This site on the UPF0235 protein DCQ77_11960, from Betaproteobacteria, poses a mixed chemical problem. Apolar side chains from strands and a helix lie close to acidic and basic residues, so a nanobody must cover the greasy surface while accommodating the charges and backbone groups around it.

Target sequence: MQFEPEQARILLYVQPGASSSEIVGLHDGALKLRVAAAAVDGKANTMVCHLIADAFALPRRCVKITVGAKSRRKTIIITPLDGEAAQKLEEMGKRYDKSS

Starting nanobody: QVQLQESGGGLVQAGGSLRLSCAASGHTSSIYAMGWFRQAPGKEREFVGAILLYGDFTSYADSVKDRFTISRDNAKNTVYLEMNNLKPEDTAVYYCAASSSVIFILSRQGTYNYWGQGTQVTVSS

Backbone model:
């Protein structure tokens, strides 16, 4: 039997050095986050992944930065996803559609 | 505000090759991924493959892996599907799709908010 888990991707813009960590909303082609940590180091990236996991009710181990670890513009990969989680993320993607 | 136009479909013998094109026009700076889906008669539309327009990532369905290749030409805003070693099972209408979402799953139809009209590929045995 062949099983290949689905993956989600999130395009992020990360503003470091904030007083608290939060998801701000759609900003210039990305989901904007504020994080209460210095940018482009391991602590900020860990905080980004945890914020995303907690906000979308995903296991923290499933959320990784795949592009832009040292950049404000990052790509998150989320894997593995079960069908319910994948459907929820697909629906959330319509909410954060740059063209709307 | 993005229009997609597929071309390159047709009739081909089993074992043959065909290249599909998908030209994007309009507000193309707003799309981050393009993909190909196909639908055979009486079946649901299925994922074929996709490419990120920023970066160097492609993804394919297992059934077409190693036979199909997706590439892009950014100057022409065009994505290609090169299909090799075609089988009768590849017969379908092929659709180009594009996503402007910042949260997306390349293999899922709901990720894509722009669709072409489709181009028929028929593989004779």
């Amino acid at each position: 039997m062949q099983f290949e888990p689905e993956q989600a991707r999130i395009l992020l813009y990360v503003q470091p050095g904030a007083s608290s960590s939060e998801i701000v909303g759609l900003h210039d082609g990305a989901l904007k986050l504020r994080v209460a940590a210095a940018a482009v180091d391991g602590k900020a990236n860990t905080m980004v992944c945890h914020l995303i996991a907690d906000a979308f009710a995903l296991p923290r181990r499933c959320v990784k930065i795949t592009v832009g670890a040292k950049s404000r513009r990052k790509t998150i990969i989320i894997t593995p996803l079960d069908g319910e989680a994948a459907q929820k993320l697909e629906e959330m993607g319509k909410r954060y559609d740059k063209s709307s | 505000q993005v229009q997609l136009q597929e071309s390159g479909g047709g009739l081909v013998q089993a074992g043959g090759s065909l290249r599909l094109s998908c030209a994007a026009s309009g507000h193309t700076s707003s799309i981050y991924a393009m993909g190909w889906f196909r639908q055979a008669p009486g079946k649901e539309r299925e994922f074929v493959g996709a490419i990120l327009l920023y970066g160097d990532f492609t993804s394919y369905a297992d059934s077409v892996k190693d036979r199909f290749t997706i590439s892009r030409d950014n100057a022409k805003n065009t994505v290609y599907l090169e299909m090799n070693n075609l089988k009768p099972e590849d017969t379908a209408v092929y659709y180009c799709a594009a996503s402007s979402s910042v949260i997306f799953i390349l293999s899922r139809q709901g990720t894509y908010n722009y669709w072409g009209q489709g181009t028929q590929v028929t593989v004779s045995s």

All structures here, and all verdicts on whether binding rises, falls or holds, come from computation rather than measurement. Numbering runs sequentially along each chain, not by an antibody scheme.

At the start, the binder's CDR3 makes most of the contacts, with V102 and F104 pairing backbone to backbone with the target's strand at L11 and R9. Each variant makes substitutions in the incumbent, the best binder design so far.

## Variant 1: S101Q, R108M

S101Q with R108M, both in CDR3, yields a binder predicted to grip the target about as firmly as the incumbent. Methionine gives up arginine's salt bridges to the target's E6 and E90 but still lies against A86 and E90. Glutamine loses serine's hydrogen bond to the target's G93 backbone and rests on G93 and K94. The changes may each be harmless, or may cancel. The starting design stays.

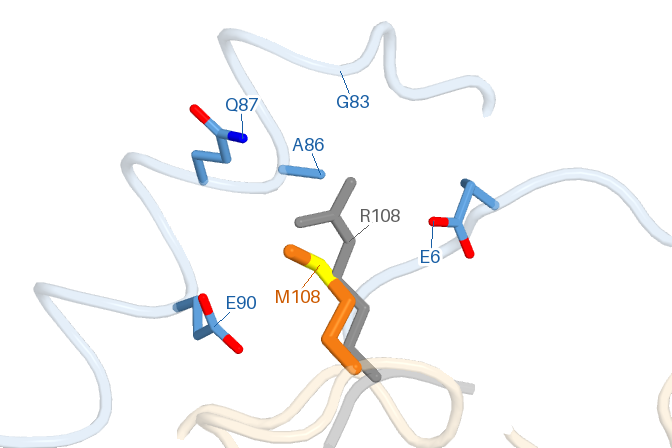
R108M near the target's E6, A86 and E90, with the old side chain gray, the new one orange and target residues blue. Only one of the repeated predictions is pictured each time, with dashes for its possible hydrogen bonds; some don't hold up in repeat predictions, and the text doesn't count them.

## Variant 2: L52Q, R108K

The variant with L52Q in CDR2 and R108K is a weaker predicted binder. Glutamine turns a glancing contact with the target's R9 into a hydrogen bond. Lysine keeps the salt bridge to the target's E6, but loses the one to E90 and the packing on A86. The binder's V102 also loses its backbone bond to the target's Y96. Keeping the positive charge does not preserve arginine's contacts here, though either substitution could be responsible.

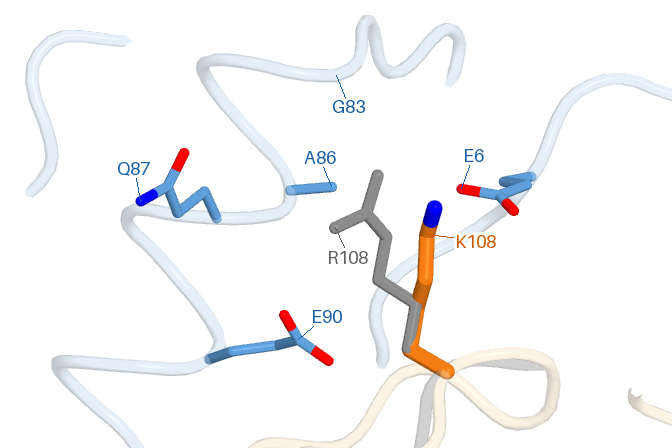
R108K beside the target's E6, A86 and E90.

## Variant 3: V102I, I105Q

The model says that V102I and I105Q, both in CDR3, greatly weaken the interface. No reliable complex emerges, so only the old contacts can guide us. V102 nestles among the target's L26, G29, A30 and Y96, while I105 covers a patch including A8, L81 and A86. Isoleucine may crowd the first site, or glutamine may be too polar for the second.

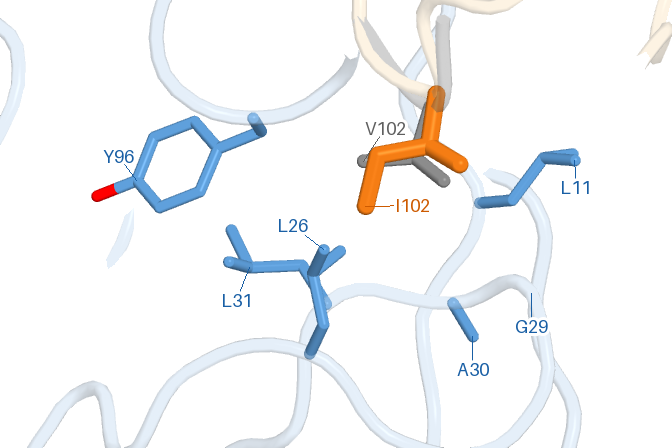
V102I among the target's L11, L26, A30 and Y96.

## Variant 4: V102K

V102K presumably makes the binder far inferior to the incumbent, and the model cannot place it with confidence. This substitution comes alone, so the position clearly matters. A long, charged lysine probably fits poorly in valine's compact apolar niche, and may disturb the backbone bonds to the target's L11 and Y96.

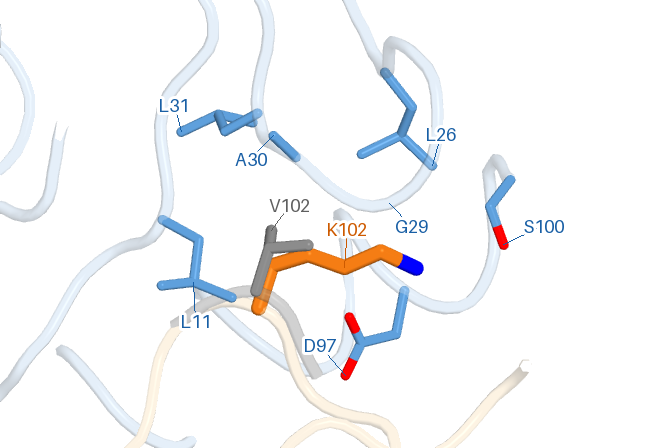
V102K near the target's L11, L26, A30 and L31.

## Variant 5: S30K, I103V

S30K in CDR1 with I103V in CDR3 looks like a large step backward in predicted binding, again without a dependable structure. S30 only brushes the target's K98, where a lysine could meet repulsion. I103 sits against the target's I10, L89, M92, G93 and Y96, and the shorter valine could leave a gap. Either explanation is possible.

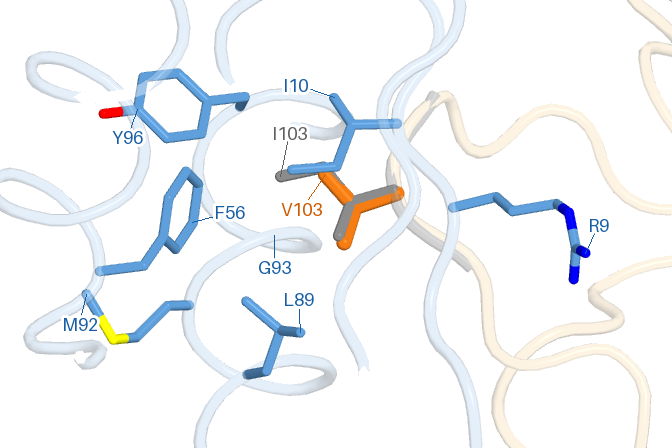
I103V among the target's I10, L89, M92 and Y96.

## Variant 6: S30D, Y32T, S101I, Y114D

S30D and Y32T in CDR1, with S101I and Y114D in CDR3, give a looser predicted grip. Neither aspartate finds a lasting partner, and the hydrogen bond from the binder's position 114 to the target's S99 disappears. Threonine keeps tyrosine's contact with the target's L11 but not G29. Isoleucine trades the target's G93 for D97, and the binder's V102 lets go of the target's Y96. The losses are too scattered to assign, and the starting design remains the incumbent.

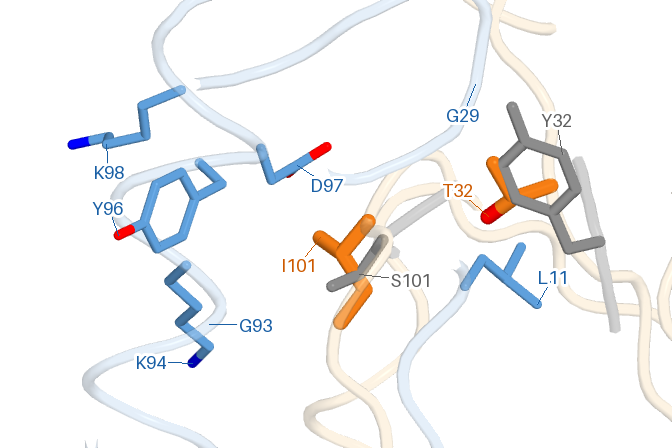
S101I and Y32T with the target's L11, G29, G93 and D97.

## Variant 7: F57N, S100T, F104W, R108H

With F57N in CDR2 and S100T, F104W and R108H in CDR3, the variant is a much weaker predicted binder. Its position on the target is uncertain. The substitutions remove one ring from the target's R9, enlarge another over R9 and L11, add a branch beside D97 and S99, and put a shorter, mostly neutral residue between E6 and E90. Any of these could disrupt the fit.

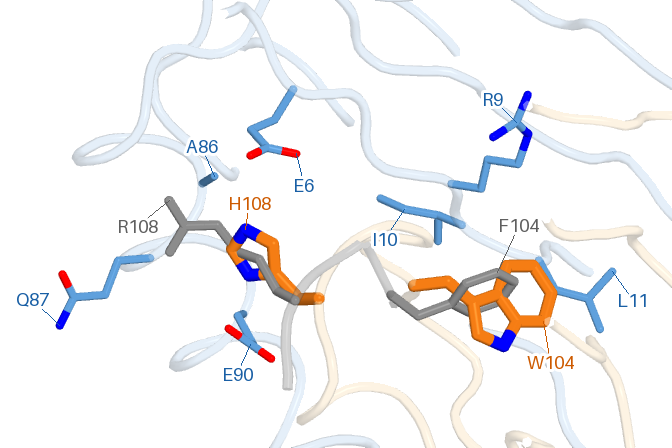
R108H and F104W near the target's E6, R9, L11 and E90.

## Variant 8: S30W, S101Q

The model says that S30W and S101Q greatly strengthen the interface. Where serine merely grazes the target's K98, tryptophan lies against K98 and S99, plausibly because a broad ring suits lysine's hydrocarbon stem. Glutamine packs on the target's G93 and D97 in place of serine's backbone hydrogen bond. S101Q brings no net gain in variant 1, which hints at tryptophan, but R108M clouds that comparison. Both substitutions carry forward in the new incumbent.

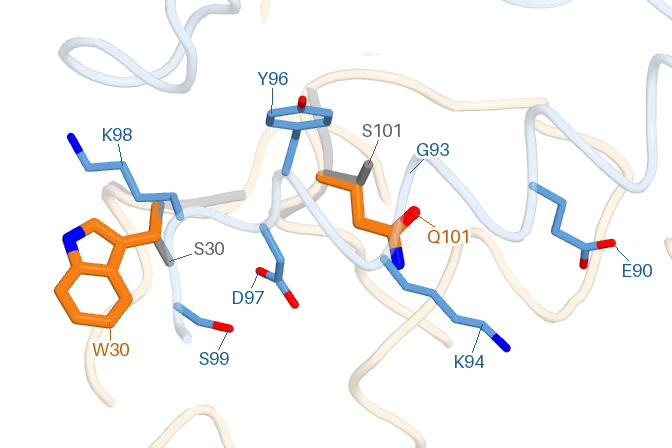
S101Q and S30W with the target's G93, D97, K98 and S99.

## Variant 9: L52S, V102F, I105L, G110I

L52S, V102F, I105L and G110I presumably leave the binder far inferior, with no trustworthy complex to inspect. L52 contributes little beforehand, but the others sit at CDR3 contacts. Phenylalanine may overfill valine's niche, leucine changes the shape presented to the target's A8 and L81, and isoleucine adds bulk where glycine's backbone bonds to the target's E90.

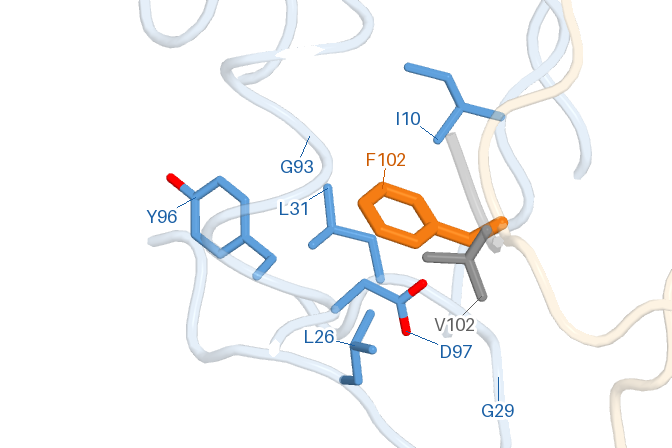
V102F among the target's I10, L26, L31 and Y96.

## Variant 10: Q101S, G110S

Q101S with G110S looks like a major setback in predicted binding. Serine 101 regains its hydrogen bond to the target's G93, and serine 110 bonds to the target's E90. However, the binder's S100 and V102 lose their backbone bonds to the target's K98 and Y96. Loosening that pairing may outweigh the local bonds, though the two substitutions cannot be separated.

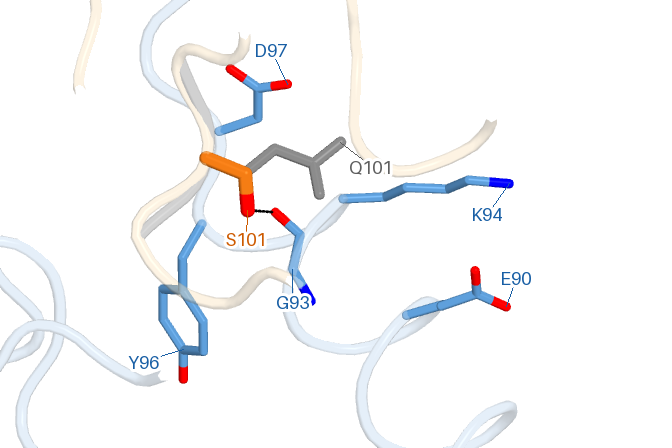
Q101S beside the target's G93, K94 and D97.

## Variant 11: Y32E

Y32E yields a binder expected to grip the target more firmly. Tyrosine rests on the target's L11 and G29; glutamate keeps L11 and forms a salt bridge with K98. Neighbouring contacts shift too, with the binder's V102 gaining the target's L11 and K98 as W30 loses K98. The likely benefit is a complementary charge on a stem long enough to pack. This variant becomes the incumbent.

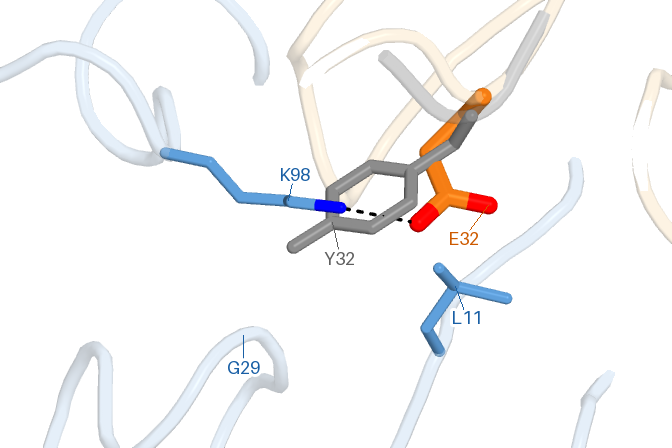
Y32E with the target's L11, G29 and K98.

## Variant 12: G55E, F57Y, I105V, L106P

The variant combining G55E and F57Y in CDR2 with I105V and L106P in CDR3 is a stronger predicted binder. Glutamate gives an idle position packing and a salt bridge with the target's R9, while the ring at 57 moves from R9 to Q7. Valine contacts the target's L89 instead of A8, L81 and A86. Proline, replacing a leucine with no steady partner, skims the target's Q7 and may stiffen the loop. No single substitution can claim the gain, and all four enter the incumbent.

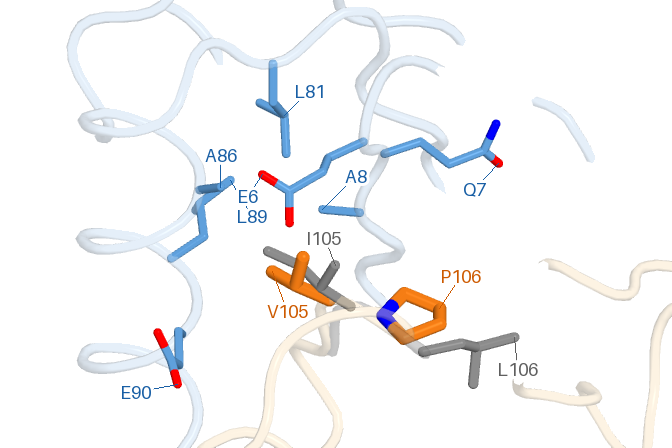
I105V and L106P near the target's Q7, A8, L81 and L89.

## Variant 13: I103T

The model says that I103T severely weakens the interface. Threonine still touches the target's I10 and L89 and adds hydrogen bonds to the backbone of L89 and G93, but loses Y96. Next door, the binder's V102 slips off the target's L26 and G29. Helical backbone groups are generally hydrogen-bonded already, so the new bonds probably repay little for shrinking an apolar anchor and burying a hydroxyl.

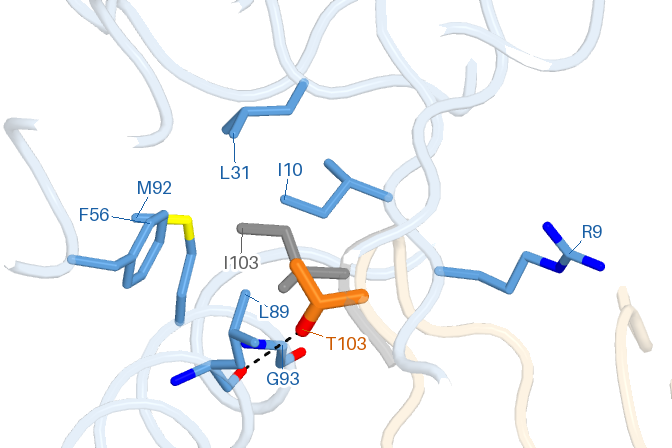
I103T among the target's I10, L89, M92 and G93.

## Variant 14: R108S

R108S presumably makes the binder inferior to the incumbent. Arginine forms salt bridges with the target's E6 and E90, bonds to the G83 backbone and packs on A86 and E90. Serine offers only a hydrogen bond to E90. Since methionine is tolerated in variant 1, lost reach and packing may matter as much as lost charge.

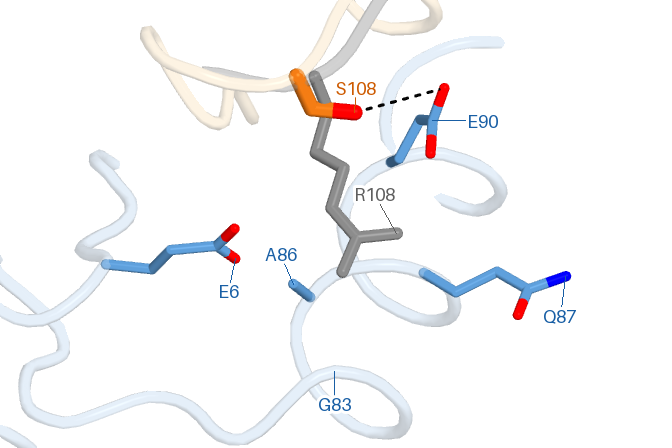
R108S near the target's E6, G83, A86 and E90.

## Variant 15: R108L, Y114A

R108L with Y114A looks like a step backward in predicted binding. Leucine preserves the packing on the target's A86 and E90 but none of arginine's polar contacts, and alanine drops tyrosine's hydrogen bond to the target's S99. Apolar packing at 108 is not enough in this combination, though the lost tyrosine may share the blame.

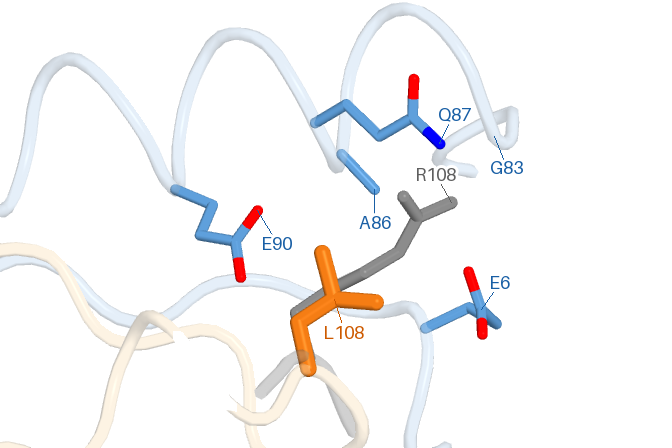
R108L beside the target's E6, A86 and E90.

## Variant 16: Y57L, V102L, R108M, G110R

Y57L, V102L, R108M and G110R give a far looser predicted grip, and the binder shifts on the target. Leucine 102 touches the target's I10, L31 and Y96 but loses valine's backbone pairing with L11 and Y96. Leucine 57 leaves the target's Q7, and methionine packs without arginine's salt bridges. Arginine 110 pairs with the target's E90 and E91, though it also approaches the like-charged K94. The new contacts apparently cannot compensate for a displaced CDR3.

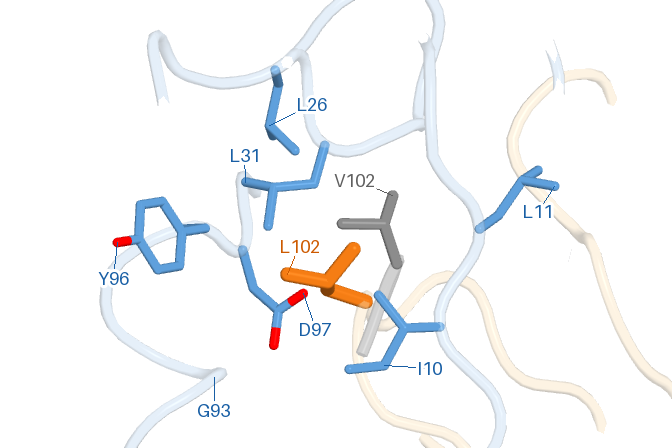
V102L among the target's I10, L11, L31 and Y96.

## Variant 17: P106K, N113R

With P106K and N113R in CDR3, the variant is a weaker predicted binder. Lysine gains packing and a backbone bond with the target's Q7, and arginine turns asparagine's hydrogen bond to the target's D97 into a salt bridge. Meanwhile, the binder's W30, E55 and Y57 lose packing on the target's K98, R9 and Q7, respectively. With gains and losses so mixed, the contacts do not clearly explain the result.

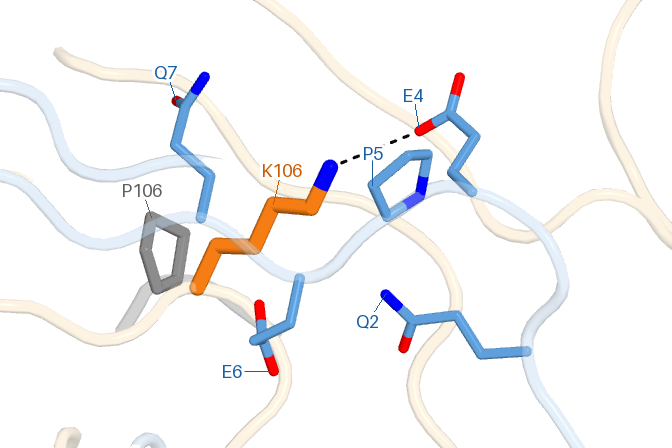
P106K near the target's P5, E6 and Q7.

## Variant 18: E55R, F104T

The model says that E55R and F104T weaken the interface. Arginine forfeits glutamate's salt bridge with the target's R9 and only grazes V67. Threonine keeps the backbone bond to the target's R9 but loses phenylalanine's cover over R9 and L11. Both withdraw side-chain support from the same strand, which plausibly explains the decline.

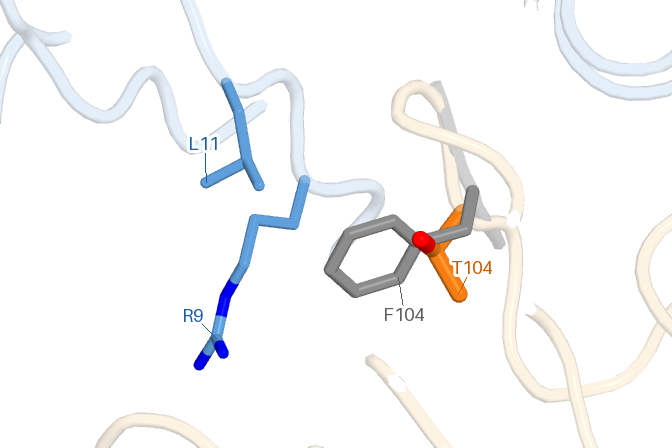
F104T beside the target's R9 and L11.

## The best design

Variant 12 is the best overall, carrying S30W, Y32E, G55E, F57Y, S101Q, I105V and L106P. It is predicted to bind far better than the starting nanobody, through a confidently modelled interface.

Final nanobody: QVQLQESGGGLVQAGGSLRLSCAASGHTSWIEAMGWFRQAPGKEREFVGAILLYEDYTSYADSVKDRFTISRDNAKNTVYLEMNNLKPEDTAVYYCAASSQVIFVPSRQGTYNYWGQGTQVTVSS

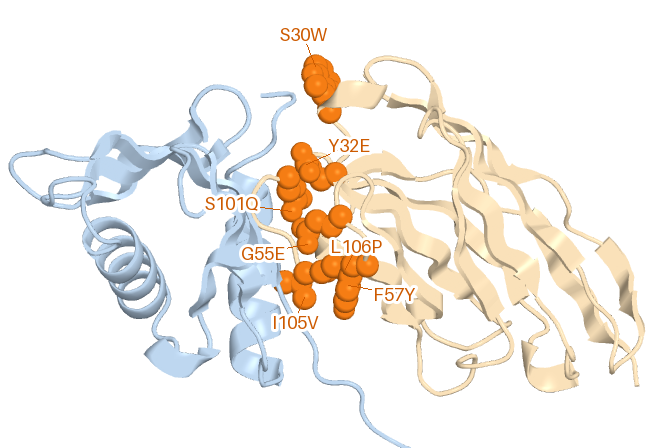
The final complex, with the target pale blue, the binder pale orange and side chains that differ from the start as orange spheres.

## What this target wants

The predictions favor a CDR3 whose backbone pairs with the target's R9, L11, Y96 and K98. The binder's core is a compact valine at 102 and a full-sized apolar isoleucine at 103, supported by phenylalanine at 104 over the target's R9 and L11. Position 108 favors a long side chain, with arginine able to reach the target's E6 and E90.

Around that core, the predictions favor glutamate at the binder's position 32, facing the target's K98. Tryptophan at 30 with glutamine at 101 is favored as a pair, and glutamate at 55, facing the target's R9, as part of a set with Y57, V105 and P106.

The clearest things to avoid are lysine at 102, a small polar residue at 103 and serine at 108. Larger apolar residues at 102 and replacements for the binder's G110 also fare badly, though only alongside other substitutions. Above all, the predictions give little reason to buy an extra hydrogen bond or salt bridge at the cost of the core's packing and backbone pairing.